The target is a bacterial protein containing an HNH nuclease domain. The site in question combines an exposed strand, a hydrophobic patch beside it, and nearby helices bearing charged side chains.

Target sequence: MAHENLSKGQQKVPEADTFFINSDATSNNEFSFHNEWLVRGVAVTSGGPEFLEKIKRPRRGDTLLLWVNKIGIVAAGTVLDDAPVIVYRGGGVVSPNESEEYHRMVRWYADLRSTPVSSAEVVVFHGTNPRQAFGALNKGKEAILALIASRVEQNDIHDLLSRGKGRSTEIEILCQARRGQGRYRDELPALWDRKCAVTGCDLEPVLRASHALSWQGATDQQRLDPHNGLPLIATLDALFDRGLISFADDGAMLCSPSLLGRHRELIGLPAPLRIVLREEQKYYLRMHRQRFAFCSPPQD

Starting minibinder, 78 residues long: DRFDRILFEDGDNYLYVRFRGYYYRAPKRDVSNDPLDVLQYIYQYLRHYYASLGDPRIIRDLEEWYRRLYRELRRRRR

Predicted structure:
């Protein structure tokens, strides 16, 4: 425990990296697989070992920006796995007809198809127009991510106004949700006596609280619900937020098969929740388990 | 094909599995040296990929497929 705190609290903690990935069938194509990628929650490269090595670069928790030629960024997502799955005979659904495809699981949390961040907007901050199947986004990263976040907020407000057709009650709910984010940060820890839900650590600067049901999948009330998350020390929060751990209804910790046995031993996993879960908390943790595809080994 | 099963396991190469006519693999080195962990990893991917399609028959078939292959891999480890 102490080694993990010191490592996280004293050195440059690795930030999530950002990559663009192109879903177009060909460089001149009028067809792109981005719709199928969004439906199936994947990002795909193909065409041999070079492209396998490229799509291996994103880590769990990194950001992918879905690029469509001559349009720009049509989606942003979080990588959910640690390594590609190699698929044979998948052609024509999520990539061209090729013998091997390299898939990553992605949570596409921002759908910008109707309001893309255009190629021109990307060039303003990045300096060039991305043309390759896959690449890192370093120049202009913060500005482009901020523009995406602003576009998502605009879409949320526009959707609310369109549904309500000017009804002030729904607009007030959205405004109160944004103001109520502070109350979520106060009330969630109180459910756990202001301590880590697993270790009991009460050192506030190292505690985090990621939503169990993510912002993108939650209603406004769920986003503010103090049952929608766990206070965790930074190491455990990073594992939970990236889907490397979750929790069963009885409080037992579930570990992803991607979390190797030696890493579990070094971190001190598994370790159960300290307090019996309320039904409201179980609901959100079930959603977390489903989103990150947690499952138990089959019974004999 | 009607017989989804493990095609082969070979040292530090790939665990190959087949589901609904497609072949899936992940290198042991990138996931785990335990083929049960690799199988669970591929199952996690398949559940993710097919869950969004909204066909409970596919998910039921996937659960049966996973149970069969898990038992087969356990048997081979003996």
């Amino acid at each position: 425990m102490a080694h993990e705190n010191l490592s996280k609290g004293q050195q440059k903690v690795p930030e999530a990296d950002t990559f663009f990935i192109n879903s177009d069938a060909t460089s001149n194509n009028e067809f792109s697989f981005h719709n199928e990628w969004l439906v199936r929650g994947v990002a795909v490269t193909s065409g041999g070992p070079e492209f396998l090595e490229k799509i291996k670069r994103p880590r769990r928790g990194d950001t992918l920006l879905l690029w469509v030629n001559k349009i720009g960024i049509v989606a942003a997502g979080t990588v959910l796995d640690d390594a590609p799955v190699i698929v044979y005979r998948g052609g024509g659904v999520v990539s061209p007809n090729e013998s091997e495809e390299y898939h990553r699981m992605v949570r596409w949390y921002a759908d910008l198809r109707s309001t893309p961040v255009s190629s021109a907007e990307v060039v303003v901050f990045h300096g060039t127009n991305p043309r390759q199947a896959f690449g890192a986004l370093n120049k202009g990263k913060e500005a482009i991510l901020a523009l995406i976040a602003s576009r998502v907020e605009q879409n949320d407000i526009h959707d609310l106004l369109s549904r309500g057709k000017g009804r002030s009650t729904e607009i007030e709910i959205l405004c109160q949700a944004r103001r109520g984010q502070g109350r979520y940060r106060d009330e969630l820890p109180a459910l756990w006596d202001r301590k880590c839900a697993v270790t009991g650590c009460d050192l506030e600067p190292v505690l985090r609280a990621s939503h169990a049901l993510s912002w993108q999948g939650a209603t406004d009330q769920q986003r503010l619900d103090p049952h929608n998350g766990l206070p965790l020390i930074a190491t455990l929060d990073a594992l939970f937020d990236r889907g490397l751990i979750s929790f069963a209804d009885d409080g037992a910790m579930l570990c992803s098969p991607s979390l190797l046995g030696r890493h579990r031993e070094l971190i001190g996993l598994p370790a159960p929740l300290r307090i019996v879960l309320r039904e409201e908390q179980k609901y959100y943790l079930r959603m977390h388990r489903q989103r990150f595809a947690f499952c138990s080994p089959p019974q004999d | 094909d009607r017989f989804d099963r493990i095609l082969f396991e070979d040292g530090d190469n790939y665990l190959y599995v087949r589901f609904r006519g497609y072949y899936y693999r992940a290198p042991k080195r990138d996931v785990s040296n335990d083929p049960l962990d690799v199988l669970q990893y591929i199952y996690q991917y398949l559940r993710h990929y097919y869950a969004s399609l909204g066909d409970p028959r596919i998910i039921r078939d996937l659960e049966e497929w996973y149970r069969r292959l898990y038992r087969e891999l356990r048997r081979r480890r003996r």

Nothing here is measured; every structure and every effect on binding is a prediction. Each mutant carries substitutions in the binder and is compared with the incumbent, the best design so far.

Is Y24D+R25K+D30N likely to gain or lose affinity for the target? Likely to lose a great deal. In the starting binder, Tyr24 rests on target Val85 and Val87, while Arg25 and Asp30 form salt bridges with target Glu100 and Lys56. The mutant cannot be placed reliably, perhaps because aspartate brings a charge against the two valines.

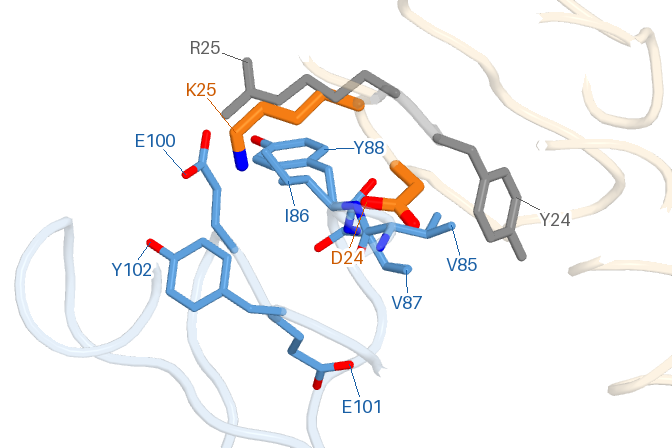
R25K and Y24D are laid onto the earlier pose near target Val85, Val87 and Glu100, with old side chains gray, new ones orange and target residues blue. In every panel, a dashed line is a polar contact in that particular model; the text follows the consensus of the predictions, so the two can differ.

Is Y22R+D30R+S52N an improvement over the incumbent? Yes, a predicted improvement, and it is carried forward. Binder Arg22 keeps the tyrosine's contacts with target Arg89 and Gly90, adding Val87 and a hydrogen bond to the Gly90 backbone. Binder Arg30 gives up the salt bridge and sits near the like charge of target Lys56, but bonds to the backbone of Asp82. Binder Asn52 loses serine's bond to target Val39. The new bonds may outweigh the losses, though no single substitution can claim the gain.

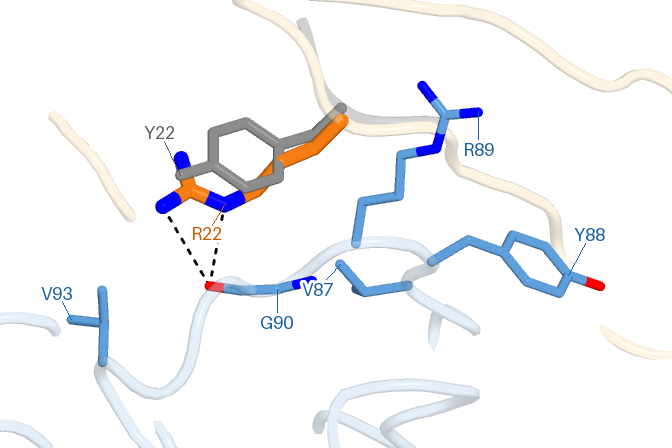
Y22R is shown beside target Val87, Arg89 and Gly90.

Is Y23N+Y24V+R30D going to bind worse? Yes, far worse in the prediction, with no dependable bound arrangement. In the incumbent, Tyr23 pairs its backbone with target Tyr88, Tyr24 covers the target valines, and Arg30 leans on target Lys56 and Ala83. Any of the three changes could be responsible.

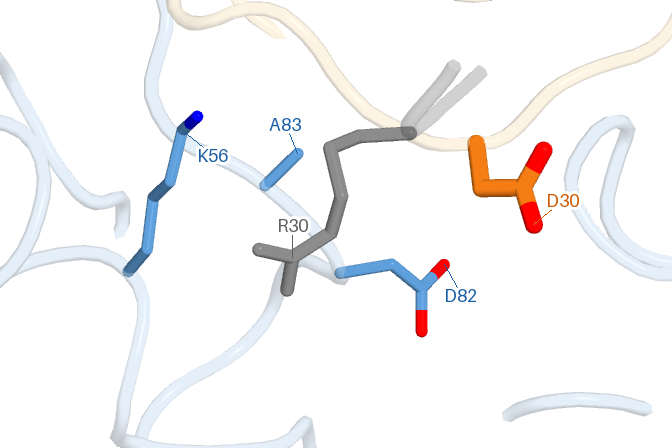
R30D is laid onto the earlier pose near target Lys56, Asp82 and Ala83.

Does binding get worse or better with just Y23N+Y24V? Much worse, most likely. Binder Arg30 stays, yet again no convincing complex forms, so the two strand substitutions suffice for the loss. Smaller side chains may leave the target surface from Val85 to Arg89 poorly covered.

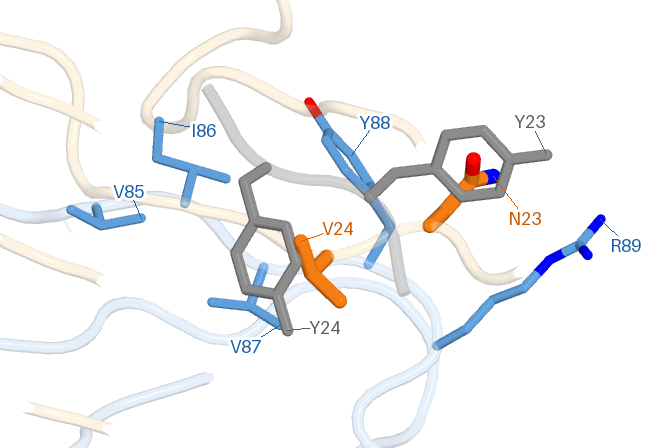
Y23N and Y24V are laid onto the earlier pose along target Val85 to Arg89.

Is R22V+V31L+Y70D a favourable change? It is predicted to be neutral, so the incumbent stays. Binder Val22 loses arginine's bond to target Gly90, and Asp70 abandons tyrosine's contacts with target Pro297 and Pro298, while Leu31 settles against target Ala83. Either the lost contacts matter little or the new packing offsets them.

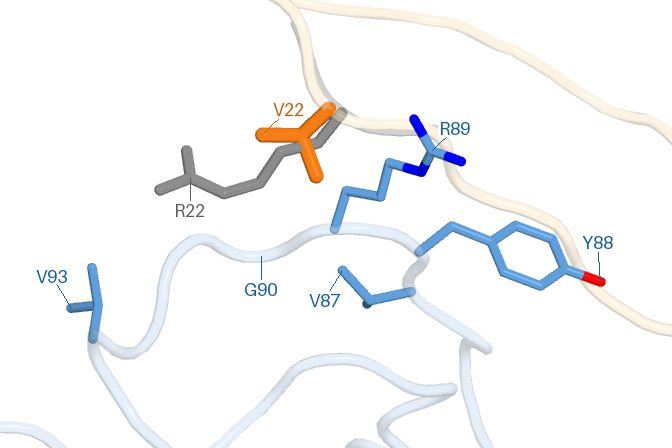
R22V is shown beside target Val87 to Gly90.

Should we expect Y16E+Y23N+P27L to gain or lose affinity? A gain is predicted, and this becomes the incumbent. Binder Asn23 preserves both backbone pairing and packing with target Tyr88, which Glu16 only grazes where tyrosine once packed. Binder Leu27 sheds most of proline's contacts, including target Ala83 and Pro84. These losses do not explain the gain. Still, with Y23N tolerated here, Y24V looks the likelier cause of that pair's earlier failure.

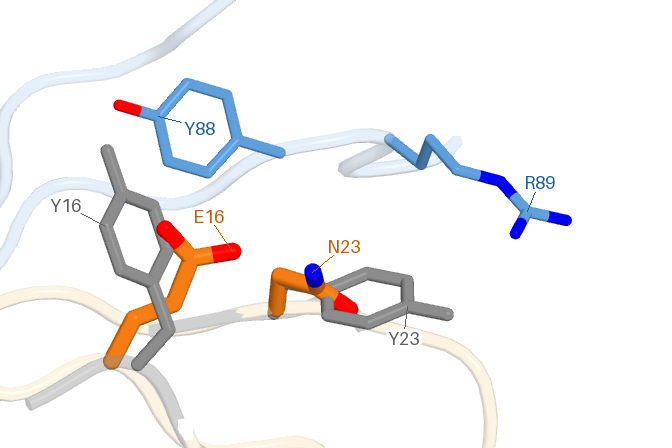
Y23N and Y16E are shown near target Tyr88 and Arg89.

Does R30D+Y41A improve on the incumbent? Yes, modelled binding improves, and both substitutions are kept. Binder Asp30 restores the salt bridge to target Lys56, while Ala41 gives up tyrosine's bonds to the target backbone at Asp82 and Ala83. Elsewhere, binder Arg29 gains a salt bridge to target Glu53, and Leu27 meets target Ile86. Better charge pairing may help, as may removing a bulky ring, but the two cannot be separated.

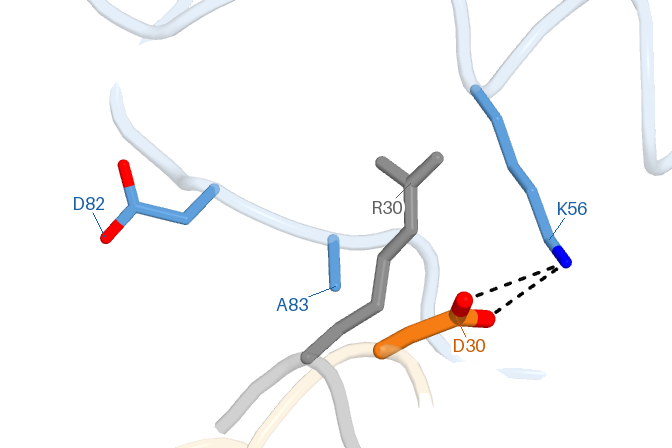
R30D is shown beside target Lys56, Asp82 and Ala83.

Will Y24A+D30E+Y49F bind worse? Yes, it is expected to be far worse, and its position on the target is uncertain. Binder Ala24 lacks the ring that covers the target valines, Glu30 lengthens the partner of target Lys56, and Phe49 has no hydroxyl to offer target Arg40. Losing binder Tyr24 is again a plausible cause.

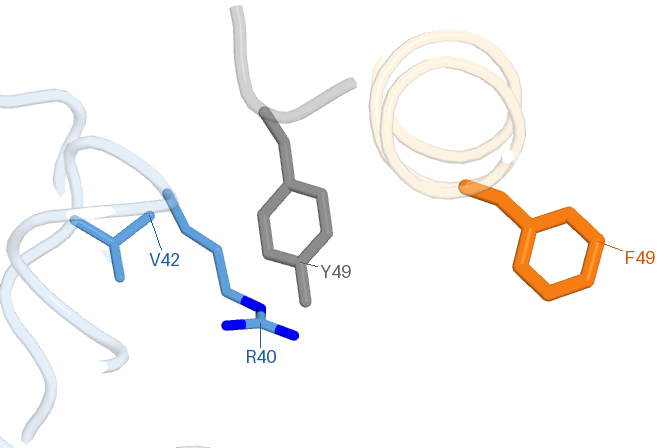
Y49F is laid onto the earlier pose near target Arg40 and Val42.

Can you tell whether binding gets worse or better with R25V+D30K+N52L? Far worse, most likely. Binder Val25 retains backbone pairing with target Ile86, but Lys30 loses the bridge to target Lys56, and Leu52 trades a bond to the target Arg40 backbone for contact with Val39. The binder shifts, and its Arg29 parts from target Glu53. The lost polar pairings may be the cost.

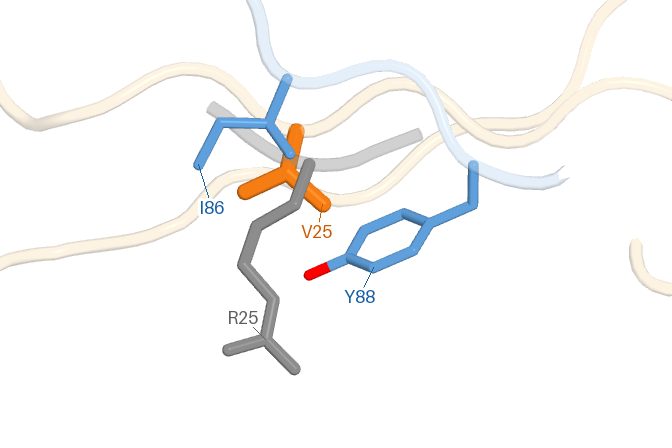
R25V is shown beside target Ile86 and Tyr88.

Could you say whether R22Y+Y24R+Y45F is favourable? No, it is predicted to be strongly unfavourable, with no trustworthy docking. Binder position 22 loses the arginine that bonds to target Gly90, Arg24 brings charge to the target valines, and Phe45 drops the hydroxyl of a tyrosine that bonds to target His103. The starting binder docks with Tyr22, so suspicion falls on the other two.

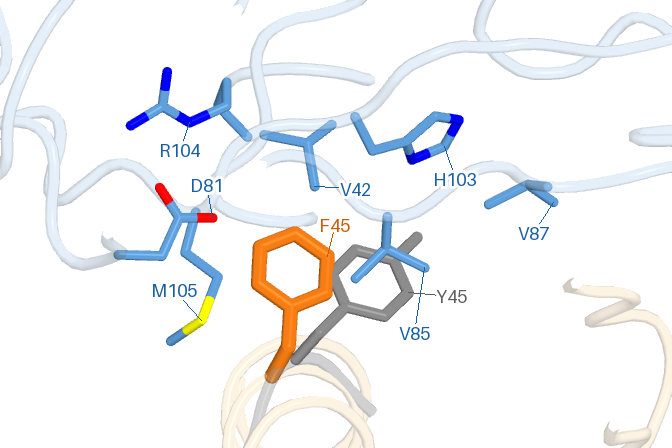
Y45F is laid onto the earlier pose near target Val85, Val87, His103 and Met105.

Is R29W+H48L+N52W likely to gain or lose affinity? Likely to lose it. Binder Trp29 forfeits the salt bridge to target Glu53. Binder Leu48 still touches target Gly41 and Met105, and Trp52 lies against target Val39 and Arg40, but the bonds to the target backbone at Arg40, Gly41 and Val106 disappear. Hydrophobic contact seems a poor replacement for them.

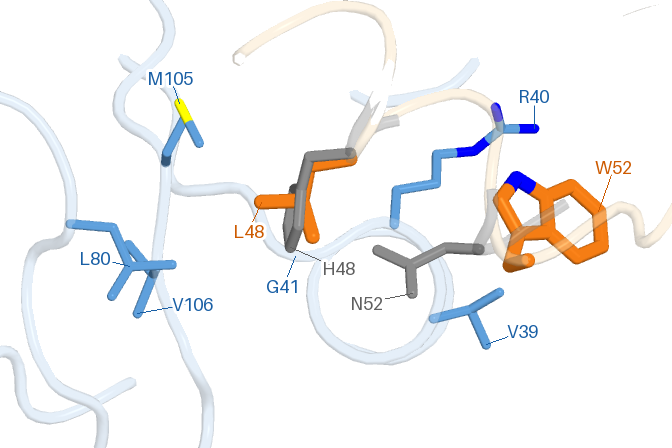
H48L and N52W are shown near target Val39, Arg40, Gly41 and Met105, with the old binder laid onto the new pose.

Is A26Y+D30F+Y49W an improvement? No, it is a large predicted step backward. Binder Tyr26 reaches target Ala83 to Val85, where alanine makes little contact, and Trp49 adds target Val94 and His103. But Trp49 loses tyrosine's hydrogen bond to target Arg40, and binder Phe30 cannot form a salt bridge with target Lys56. The extra packing apparently fails to compensate.

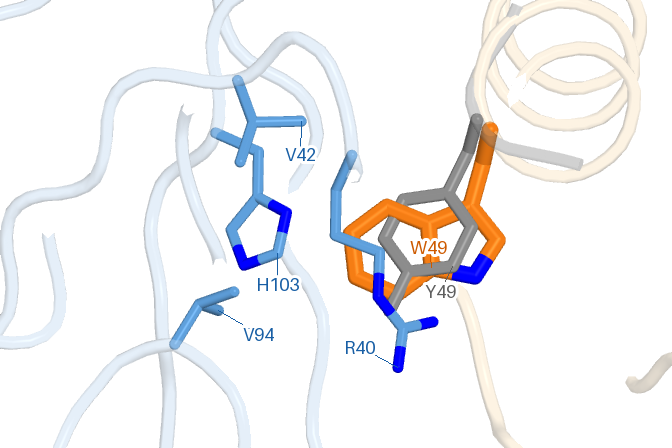
Y49W is shown among target Arg40, Val42, Val94 and His103.

Is R22D+V31K+I42E going to bind worse? Yes, much worse by prediction, and no reliable complex emerges. Besides replacing the arginine at target Gly90, it puts charges in place of binder Val31 and Ile42. Those two only brush the target, so the harm may lie in the binder's own fold.

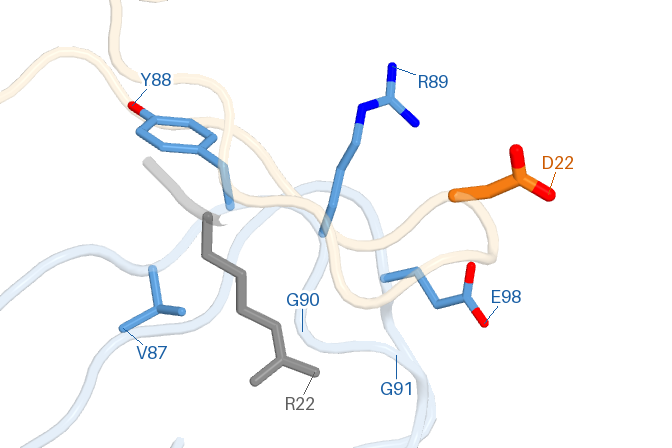
R22D is laid onto the earlier pose near target Arg89, Gly90 and Glu98.

Does binding get worse or better with Q44L+Y49P+I58V? Far worse, most likely, with no clear way to dock. Binder Gln44 and Ile58 have little or no target contact, whereas Tyr49 engages target Arg40 and Val42. Proline removes that ring and, lacking a backbone amide hydrogen, probably disrupts the helix.

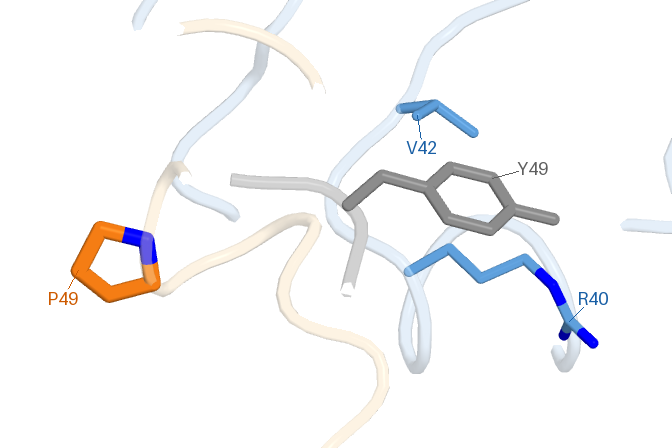
Y49P is laid onto the earlier pose near target Arg40 and Val42.

Would you call V31W+I42W+N52F favourable? No, its computed effect is very unfavourable. Binder Trp31 only skims the target, Trp42 gains contact with target Val85, and Phe52 loses the bond to the target Arg40 backbone. Meanwhile, binder Tyr45 stops packing against target Val87 and His103, suggesting that the added bulk disturbs the central fit.

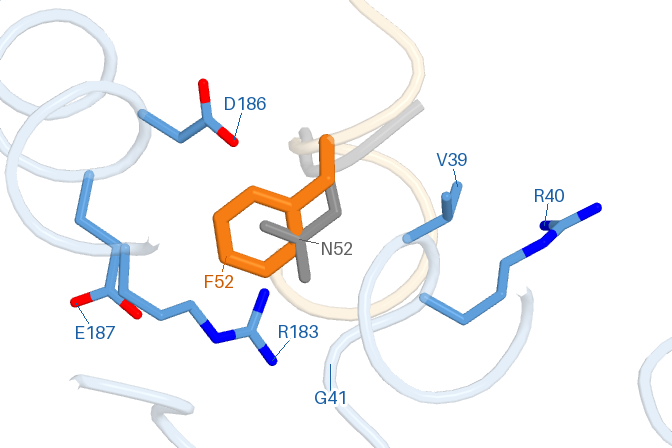
N52F is shown near target Val39, Arg40 and Gly41, with the old binder laid onto the new pose.

The best design is therefore Y16E+Y22R+Y23N+P27L+Y41A+S52N, with binder position 30 back at its original aspartate. It is predicted to bind far better than the start, through a confidently modelled interface.

Final sequence: DRFDRILFEDGDNYLEVRFRGRNYRALKRDVSNDPLDVLQAIYQYLRHYYANLGDPRIIRDLEEWYRRLYRELRRRRR

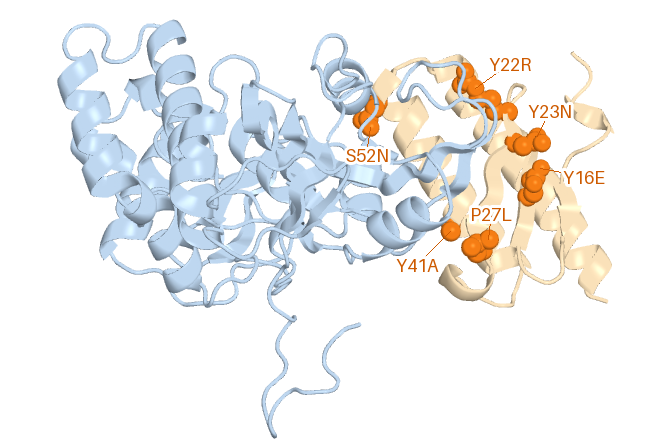
The final complex shows the target in pale blue and the binder in pale orange, with side chains that differ from the start as orange spheres.

So what does this target want? The predictions favour a binder strand whose positions 23 and 25 pair, backbone to backbone, with target Tyr88 and Ile86. Beside it, they favour binder Tyr24 and Tyr45 over target Val85 and Val87, with Tyr45 also reaching target His103 and Met105. Along the binder helix, they favour side chains that both pack and hydrogen bond, as His48, Tyr49 and Asn52 do around target Arg40 and Gly41. In the binder loop, the best design pairs Arg29 and Asp30 with target Glu53 and Lys56, although arginine at 30 is workable in an earlier setting.

Because the substitutions come in groups, individual blame remains an inference. Even so, the predictions argue against replacing binder Tyr24, putting proline in the contact helix, adding charge or bulk at binder positions 31 and 42, and trading the final design's hydrogen bonds and salt bridges for hydrophobic surface.